Designing a minibinder against cystatin-B

A valine on one strand of cystatin-B, a protease inhibitor from percomorph fish, sits amid a patch of nonpolar side chains flanked by charged ones. A helical minibinder of 89 residues lies across this patch. Every structure and binding effect described here is computed, and none is measured.

The target: MAPKMLPVSFTDPRKPDEEIRNICVQMKPEAEKKTGKDYKVFHALEYRSQVVEGVNYLIKVDIGEKDHCLHLLVYQDLSGKNTLTGVKEAKMDDPLEPFNVNTA

The starting binder: SKLKREKERISRDYRKALEELIKKFESGEDYSEILRKLMRLIKEFIKFLKGKKARSLKRLMIMAMEASGEERIYILKVIEKKMKVLISQ

In silico complex, binder last:
């Protein structure tokens, strides 16, 4: 795999806006499928962005648990299509950092 | 259509200004004025967009404003590619 030129880092964590909340809602069914759990609470808490040929979003998601959350990795291509590329179960105080994903 | 032709004009003007900005960047010259021109062209292009498309391009513009150096140049190039995709939609 030749690394694409990735001259852009992820931003610092930021407060969600309407777009990030919409992406979070859109990704809920696939996140549930990957974790095998149903979530009654599924709200974005913060996110980081990385410009590639598109945008990688790293989103921290409140799942209604005091000590645990999800981290989602979402790729939005230039056409605006969002793909859930990874899900990680995390502790609430874990840093929001990119993580390796399993490819099925 | 008239809207598509305006978007295409803006995209061409953007590409030309971006080429000029890159030359100044590579030579160590101040490119602040050209950067402002690029920002105006992005805002003008956004006027022809609705909903998610407008928000998506605006987000890239903000990220370019916040970045610097080679990261900014990369984002400005991605914005050009995004404009081309948005014209074809």
């Amino acid at each position: 795999m030749a690394p694409k030129m990735l001259p852009v880092s992820f931003t610092d964590p930021r407060k969600p806006d309407e777009e990030i909340r919409n992406i979070c809602v859109q990704m809920k069914p696939e996140a549930e499928k990957k974790t095998g759990k149903d979530y009654k609470v599924f709200h974005a808490l913060e996110y980081r962005s990385q410009v590639v040929e598109g945008v990688n979003y790293l989103i921290k998601v409140d799942i209604g648990e005091k000590d645990h959350c999800l981290h989602l990795l979402v790729y939005q291509d230039l056409s605006g299509k969002n793909t859930l590329t990874g899900v990680k179960e995390a502790k609430m105080d874990d840093p929001l950092e990119p993580f390796n994903v399993n490819t099925a | 259509s008239k809207l598509k032709r305006e978007k295409e004009r803006i995209s061409r003007d953007y590409r030309k200004a971006l080429e000029e900005l890159i030359k100044k960047f590579e030579s160590g010259e101040d490119y602040s004025e050209i950067l402002r021109k690029l920002m105006r062209l992005i805002k003008e292009f956004i006027k022809f967009l609705k909903g998610k498309k407008a928000r998506s391009l605006k987000r890239l513009m903000i990220m370019a404003m916040e970045a610097s150096g080679e990261e900014r140049i990369y984002i400005l190039k991605v914005i050009e590619k995004k404009m081309k995709v948005l014209i074809s939609q």

That valine is Val51, and the binder faces it with helices 3 and 4. Mutations are always in the binder, and the residues they touch are the target's. Each trial modifies the reference, meaning the best design so far.

1. The binder's Val78, in helix 4, rests against the target's Val51. What's the verdict on Val78Ser? Unfavourable, with weaker predicted binding. Serine hydrogen-bonds to the Val52 backbone but gives up Val51, and the binder's Tyr74 and Gln89 lose their hydrogen bonds to the target's backbone. The new polar bond probably cannot repay these losses.

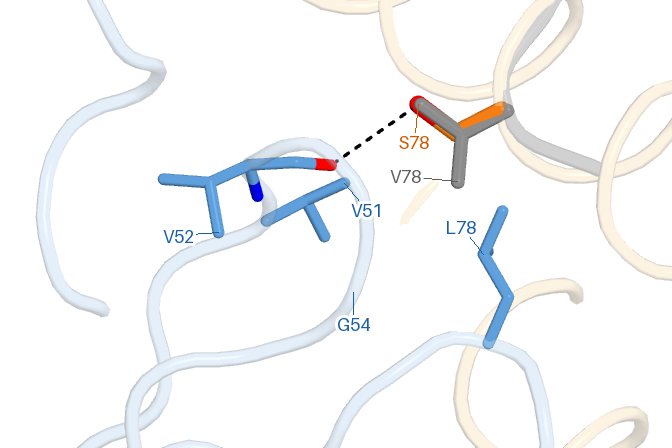
Val78Ser near Val51, Val52, Gly54 and Leu78, with the old side chain gray, the new one orange and target residues blue. The close-ups each come from a single predicted structure, whose polar contacts are dashed; the description keeps to bonds found in a majority of the models.

2. Glu71, in helix 4, touches Pro7 and Val8 and hydrogen-bonds to the Ser9 backbone. Is binding preserved, improved or reduced following Glu71Asn? Reduced, by prediction. Asparagine keeps only Val8, and is probably too short to reach the Ser9 backbone.

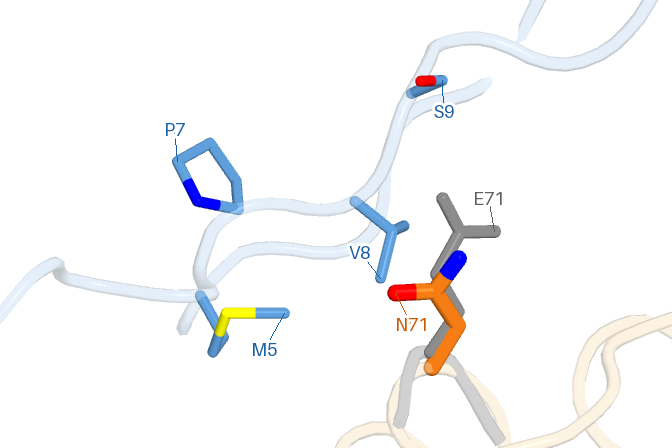
Glu71Asn beside the target's Pro7, Val8 and Ser9.

3. Val85, late in helix 4, sits against Leu78 and Ser79 in a target loop. How should Val85Lys rank against the reference? Below it in predicted binding. Lysine retains only Leu78, and the binder's Gln89 loses its hydrogen bond to the Ser79 backbone. A compact nonpolar side chain seems to seat this end better.

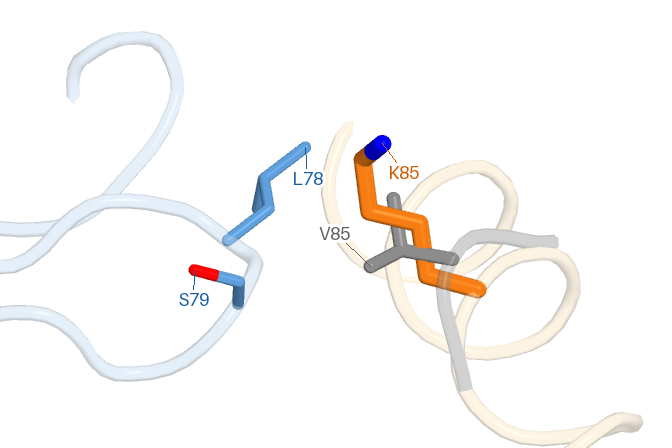
Val85Lys with the target's Leu78 and Ser79.

4. Lys52, in helix 3, grazes Glu19. Tyr74, in helix 4, touches Pro7, Val8, Val51 and Val52 and hydrogen-bonds to the Val52 backbone. After Lys52Arg + Tyr74Phe, does the binder bind more or less avidly? More avidly, the prediction suggests, so this becomes the reference. Arginine settles against Glu19, while phenylalanine keeps the valines, trades Pro7 for Met5 and forgoes the hydrogen bond. A plain ring may suit these nonpolar surroundings, though either mutation could be responsible.

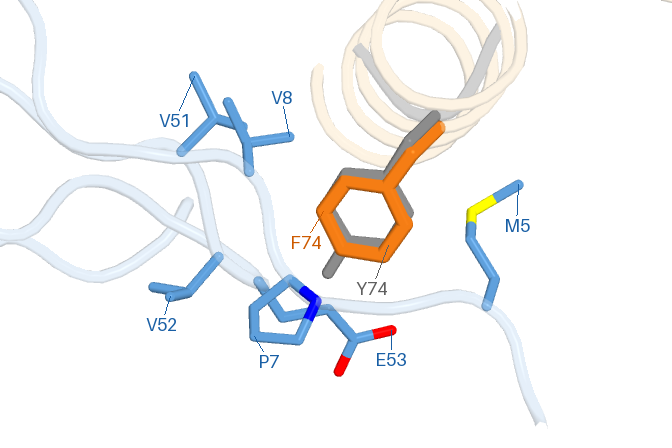
Tyr74Phe among the target's Met5, Pro7, Val8, Val51 and Val52.

5. Glu70, in helix 4, only brushes Met5, while Phe74 lies among Met5 and the valines. What's the verdict on Glu70Gln + Phe74Trp? Very unfavourable, with much weaker predicted binding. Glutamine finds no lasting partner. Tryptophan reaches Pro7 and Glu53 and hydrogen-bonds to the Val52 backbone, but leaves Met5 and Val51, and the binder's Lys81 no longer lies against Glu53. The larger ring may fit poorly, although its effect is not isolated.

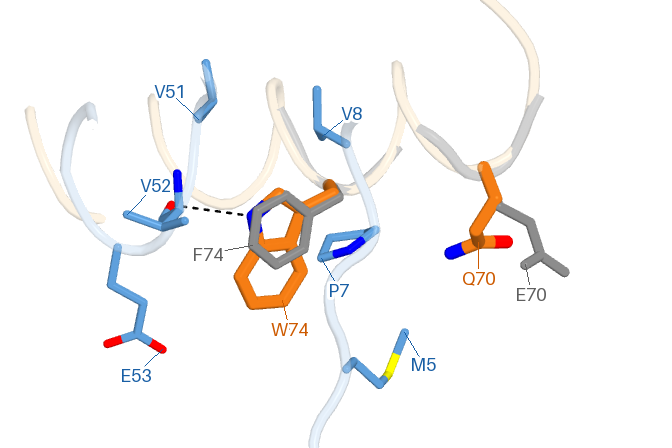
Glu70Gln + Phe74Trp near the target's Met5, Pro7, Val51, Val52 and Glu53.

6. Ile75, in helix 4, contacts Val8 and Val51, and the terminal Gln89 hydrogen-bonds to the Ser79 backbone. Is binding preserved, improved or reduced following Ile75Phe + Gln89Tyr? Sharply reduced, by prediction. The complex cannot be placed reliably, so there are no new contacts to read. Crowding near Val51 is one possible cause.

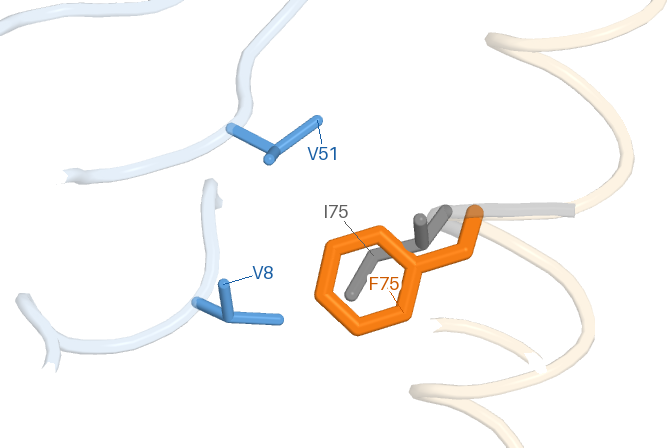
Ile75Phe with the target's Val8 and Val51.

7. Arg52 leans on Glu19, and Ile75 still touches Val8 and Val51. How should Arg52Lys + Ile75Thr rank? Above the reference in predicted binding, and it takes over that role. The restored lysine hydrogen-bonds to the Gly80 backbone, and threonine keeps Val51 while releasing Val8. A smaller branched residue may let the helix sit more comfortably, but the two effects are not separated.

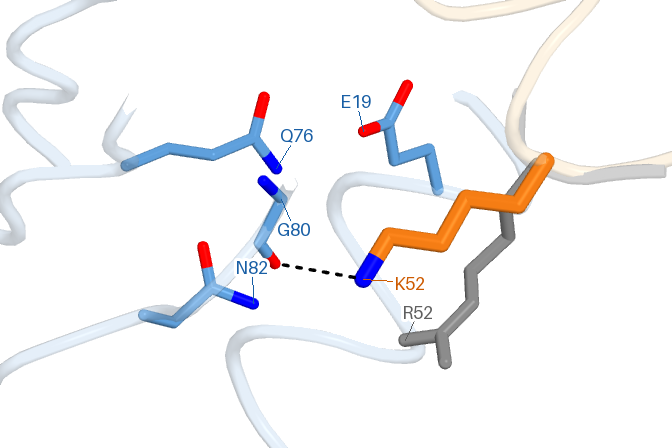
Arg52Lys near the target's Glu19, Gln76, Gly80 and Asn82.

8. Leu60, in helix 3, touches Val51. Lys82, in helix 4, lies along Leu78 and hydrogen-bonds to its backbone. After Leu60Tyr + Lys82Leu, is binding more or less avid? Far less avid, as modelled. Tyrosine spreads across Val51, Gly54 and Val55, and leucine keeps Leu78 but cannot supply the hydrogen bond. The binder's Arg59, Met63 and Val85 also shed contacts, suggesting that the helices are nudged out of place.

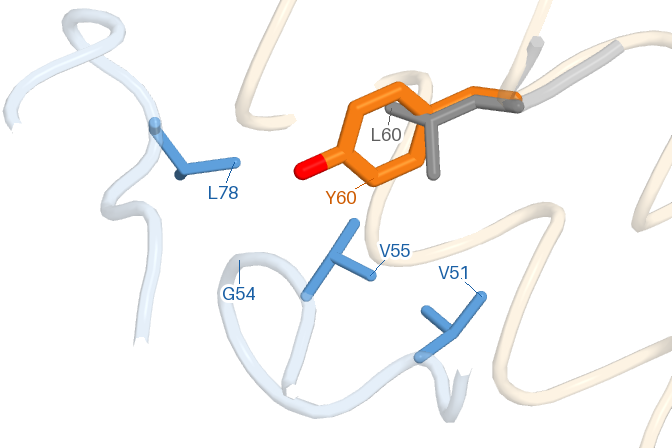
Leu60Tyr beside the target's Val51, Gly54, Val55 and Leu78.

9. Leu60 meets Val51, and Glu66, also in helix 3, forms a salt bridge with Arg14. What's the verdict on Leu60Ile + Glu66Arg? Strongly unfavourable, with much weaker binding expected. Isoleucine touches Val55 instead of Val51, and arginine brings positive charge close to Arg14. The binder's Phe74 and Lys82 lose contacts too. Repulsion and altered packing could both contribute.

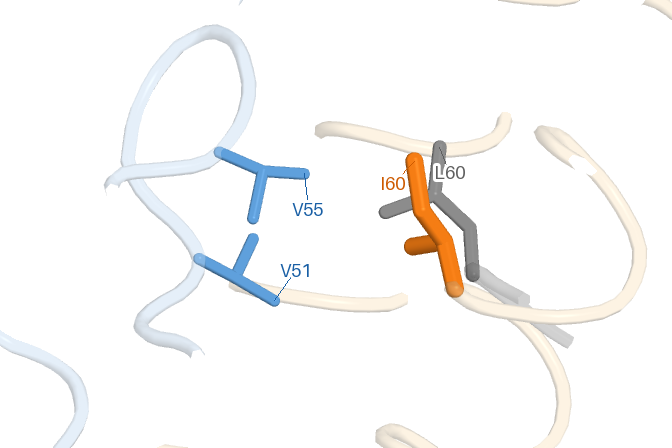
Leu60Ile with the target's Val51 and Val55.

10. In helix 3, Arg59 forms salt bridges with Asp17 and Glu19 and hydrogen-bonds to Tyr47 and Tyr57, while Met63 covers Ser49, Gln50 and Val51. Is binding preserved, improved or reduced following Arg59Met + Met63Leu? Roughly preserved, by prediction, and the reference stays. The new methionine rests on both tyrosines without polar bonds, and leucine touches only Val51. The binder's Arg55 picks up a salt bridge with Glu19, perhaps offsetting some of the loss.

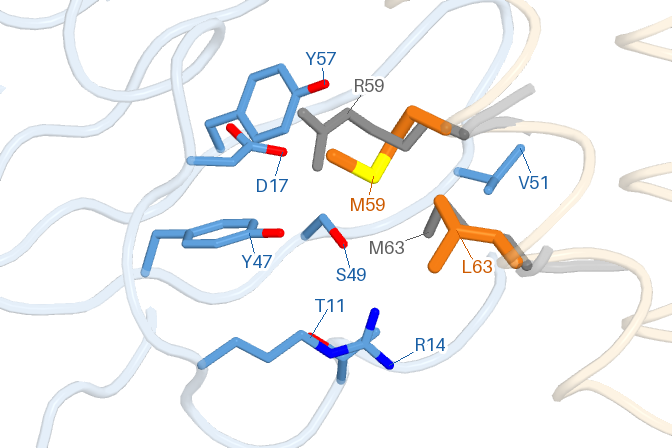
Arg59Met + Met63Leu near the target's Asp17, Tyr47, Ser49, Val51 and Tyr57.

11. Leu60 and Phe74 both touch Val51, with Phe74 also reaching Met5, Val8 and Val52. How should Leu60Met + Phe74Arg rank? Far below the reference in predicted binding. No dependable arrangement of the complex emerges. A charge in this nonpolar patch is a plausible cause, though the methionine may share the blame.

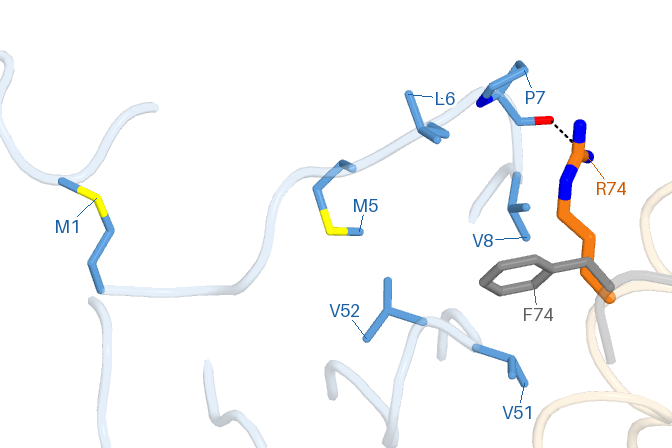
Phe74Arg among the target's Met5, Pro7, Val8, Val51 and Val52.

12. Glu71 now touches Val8 and hydrogen-bonds to both backbone and side chain of Ser9, while Val78 meets Val51. After Glu71Tyr + Val78Met, is binding more or less avid? Much less avid, the prediction indicates. Tyrosine lies along Leu6, Pro7 and Val8, and methionine extends from Val51 to Val52 and Glu53. But the Ser9 bonds vanish and the binder's Phe74 loses Val8, so broader contact apparently cannot replace a specific fit.

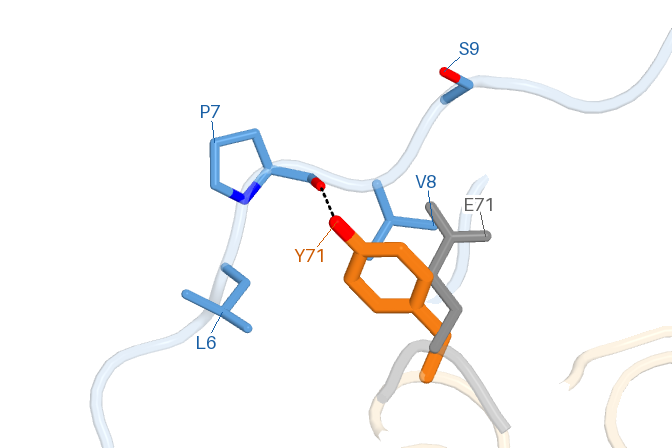
Glu71Tyr beside the target's Leu6, Pro7, Val8 and Ser9.

13. Glu66 pairs with Arg14, and Lys81, in helix 4, pairs with Glu53. What's the verdict on Glu66Arg + Lys81Ser? Very unfavourable, with far weaker predicted binding. Arginine again faces a like charge, and serine merely skims Leu78. Losing both salt bridges probably explains the drop, in unknown proportions.

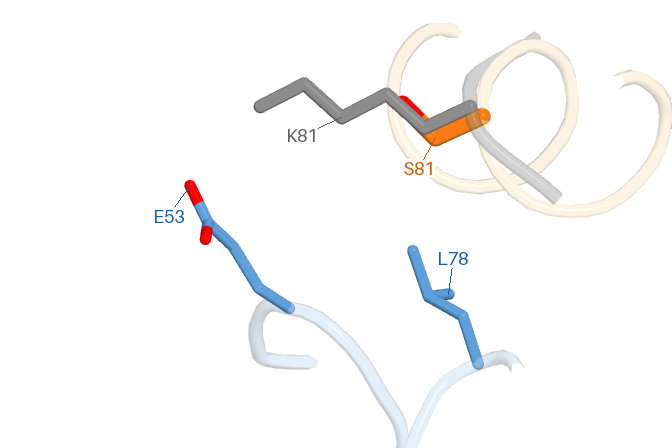
Lys81Ser with the target's Glu53 and Leu78.

14. Met63 spans Ser49, Gln50 and Val51. Is binding preserved, improved or reduced following Met63Leu alone? Improved, by prediction, making this the reference. Leucine touches only Val51, and the binder's Phe74 shifts from Met5 to Pro7. The contacts do not explain the gain, though a less flexible side chain may help. Since the same mutation only broke even in trial 10, Arg59Met probably carried a cost there.

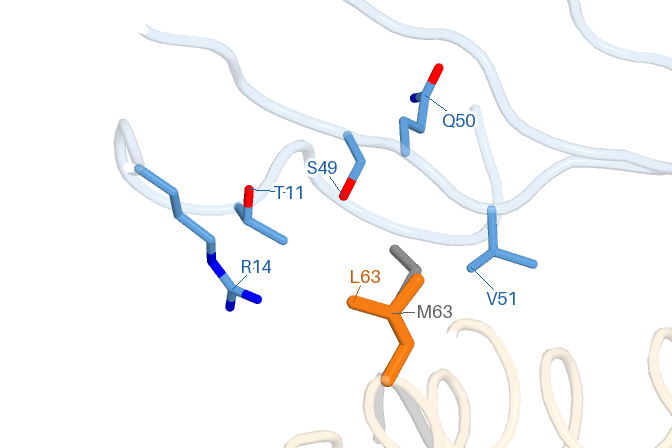
Met63Leu near the target's Ser49, Gln50 and Val51.

15. Leu60 still rests against Val51. How should Leu60Asp rank? Far below the reference in predicted binding. Aspartate leaves Val51 and hardly reaches Val55. The binder's Thr75 also loses Val51, while its Lys82 and Gln89 lose their hydrogen bonds to the target's backbone. A short, charged side chain beside nonpolar valines likely unsettles the wider interface.

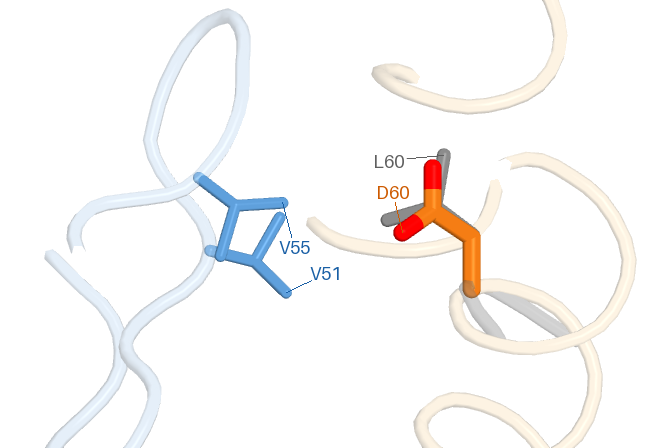
Leu60Asp with the target's Val51 and Val55.

16. Glu71 holds Val8 and Ser9, and Phe74 nestles among Pro7, Val8, Val51 and Val52. After Glu71Leu + Phe74Arg, is binding more or less avid? Far less avid, as modelled. Leucine keeps Val8 without bonding to Ser9, arginine touches only Met5, and the binder's Leu60 loses Val51. Each replacement seems mismatched to its surroundings, though their separate costs are unknown.

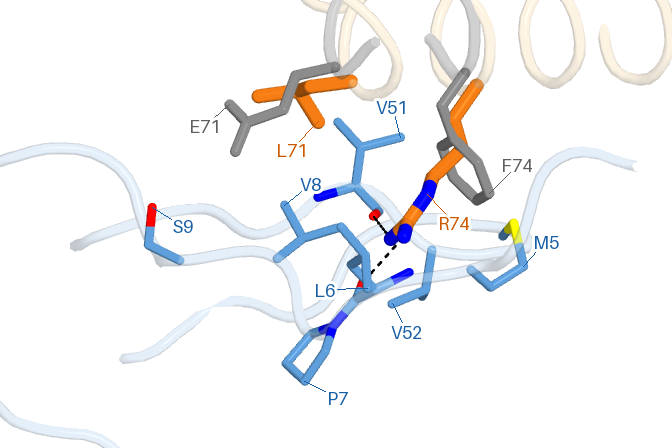
Glu71Leu + Phe74Arg near the target's Met5, Val8, Ser9, Val51 and Val52.

The best design is that of trial 14. It carries Met63Leu + Tyr74Phe + Ile75Thr and is predicted, with a confidently modelled interface, to bind far better than the starting binder.

Its sequence: SKLKREKERISRDYRKALEELIKKFESGEDYSEILRKLMRLIKEFIKFLKGKKARSLKRLMILAMEASGEERIFTLKVIEKKMKVLISQ

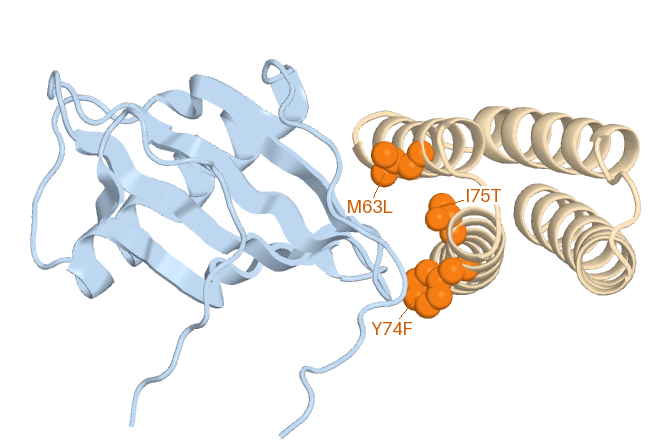
The final complex, with the target pale blue, the binder pale orange and side chains that differ from the start as orange spheres.

What does this target want? The predictions favor a close, largely nonpolar fit around its Val51, supplied by the binder's Leu60, Leu63, Phe74, Thr75 and Val78, with Val85 against the target's Leu78 and Ser79. Around that core they favor matched polar partners, binder first: Glu66 with Arg14, Lys81 with Glu53, Arg59 with Asp17 and nearby tyrosines, and Glu71 with Ser9. The binder's Lys52, Lys82 and Gln89 add hydrogen bonds to the target's backbone.

They disfavor aspartate at binder position 60, serine at 78, asparagine at 71 and lysine at 85. On the less certain evidence of paired mutations, they also argue against bulkier residues around the target's Val51, arginine at binder position 74, and positive charge facing the target's Arg14.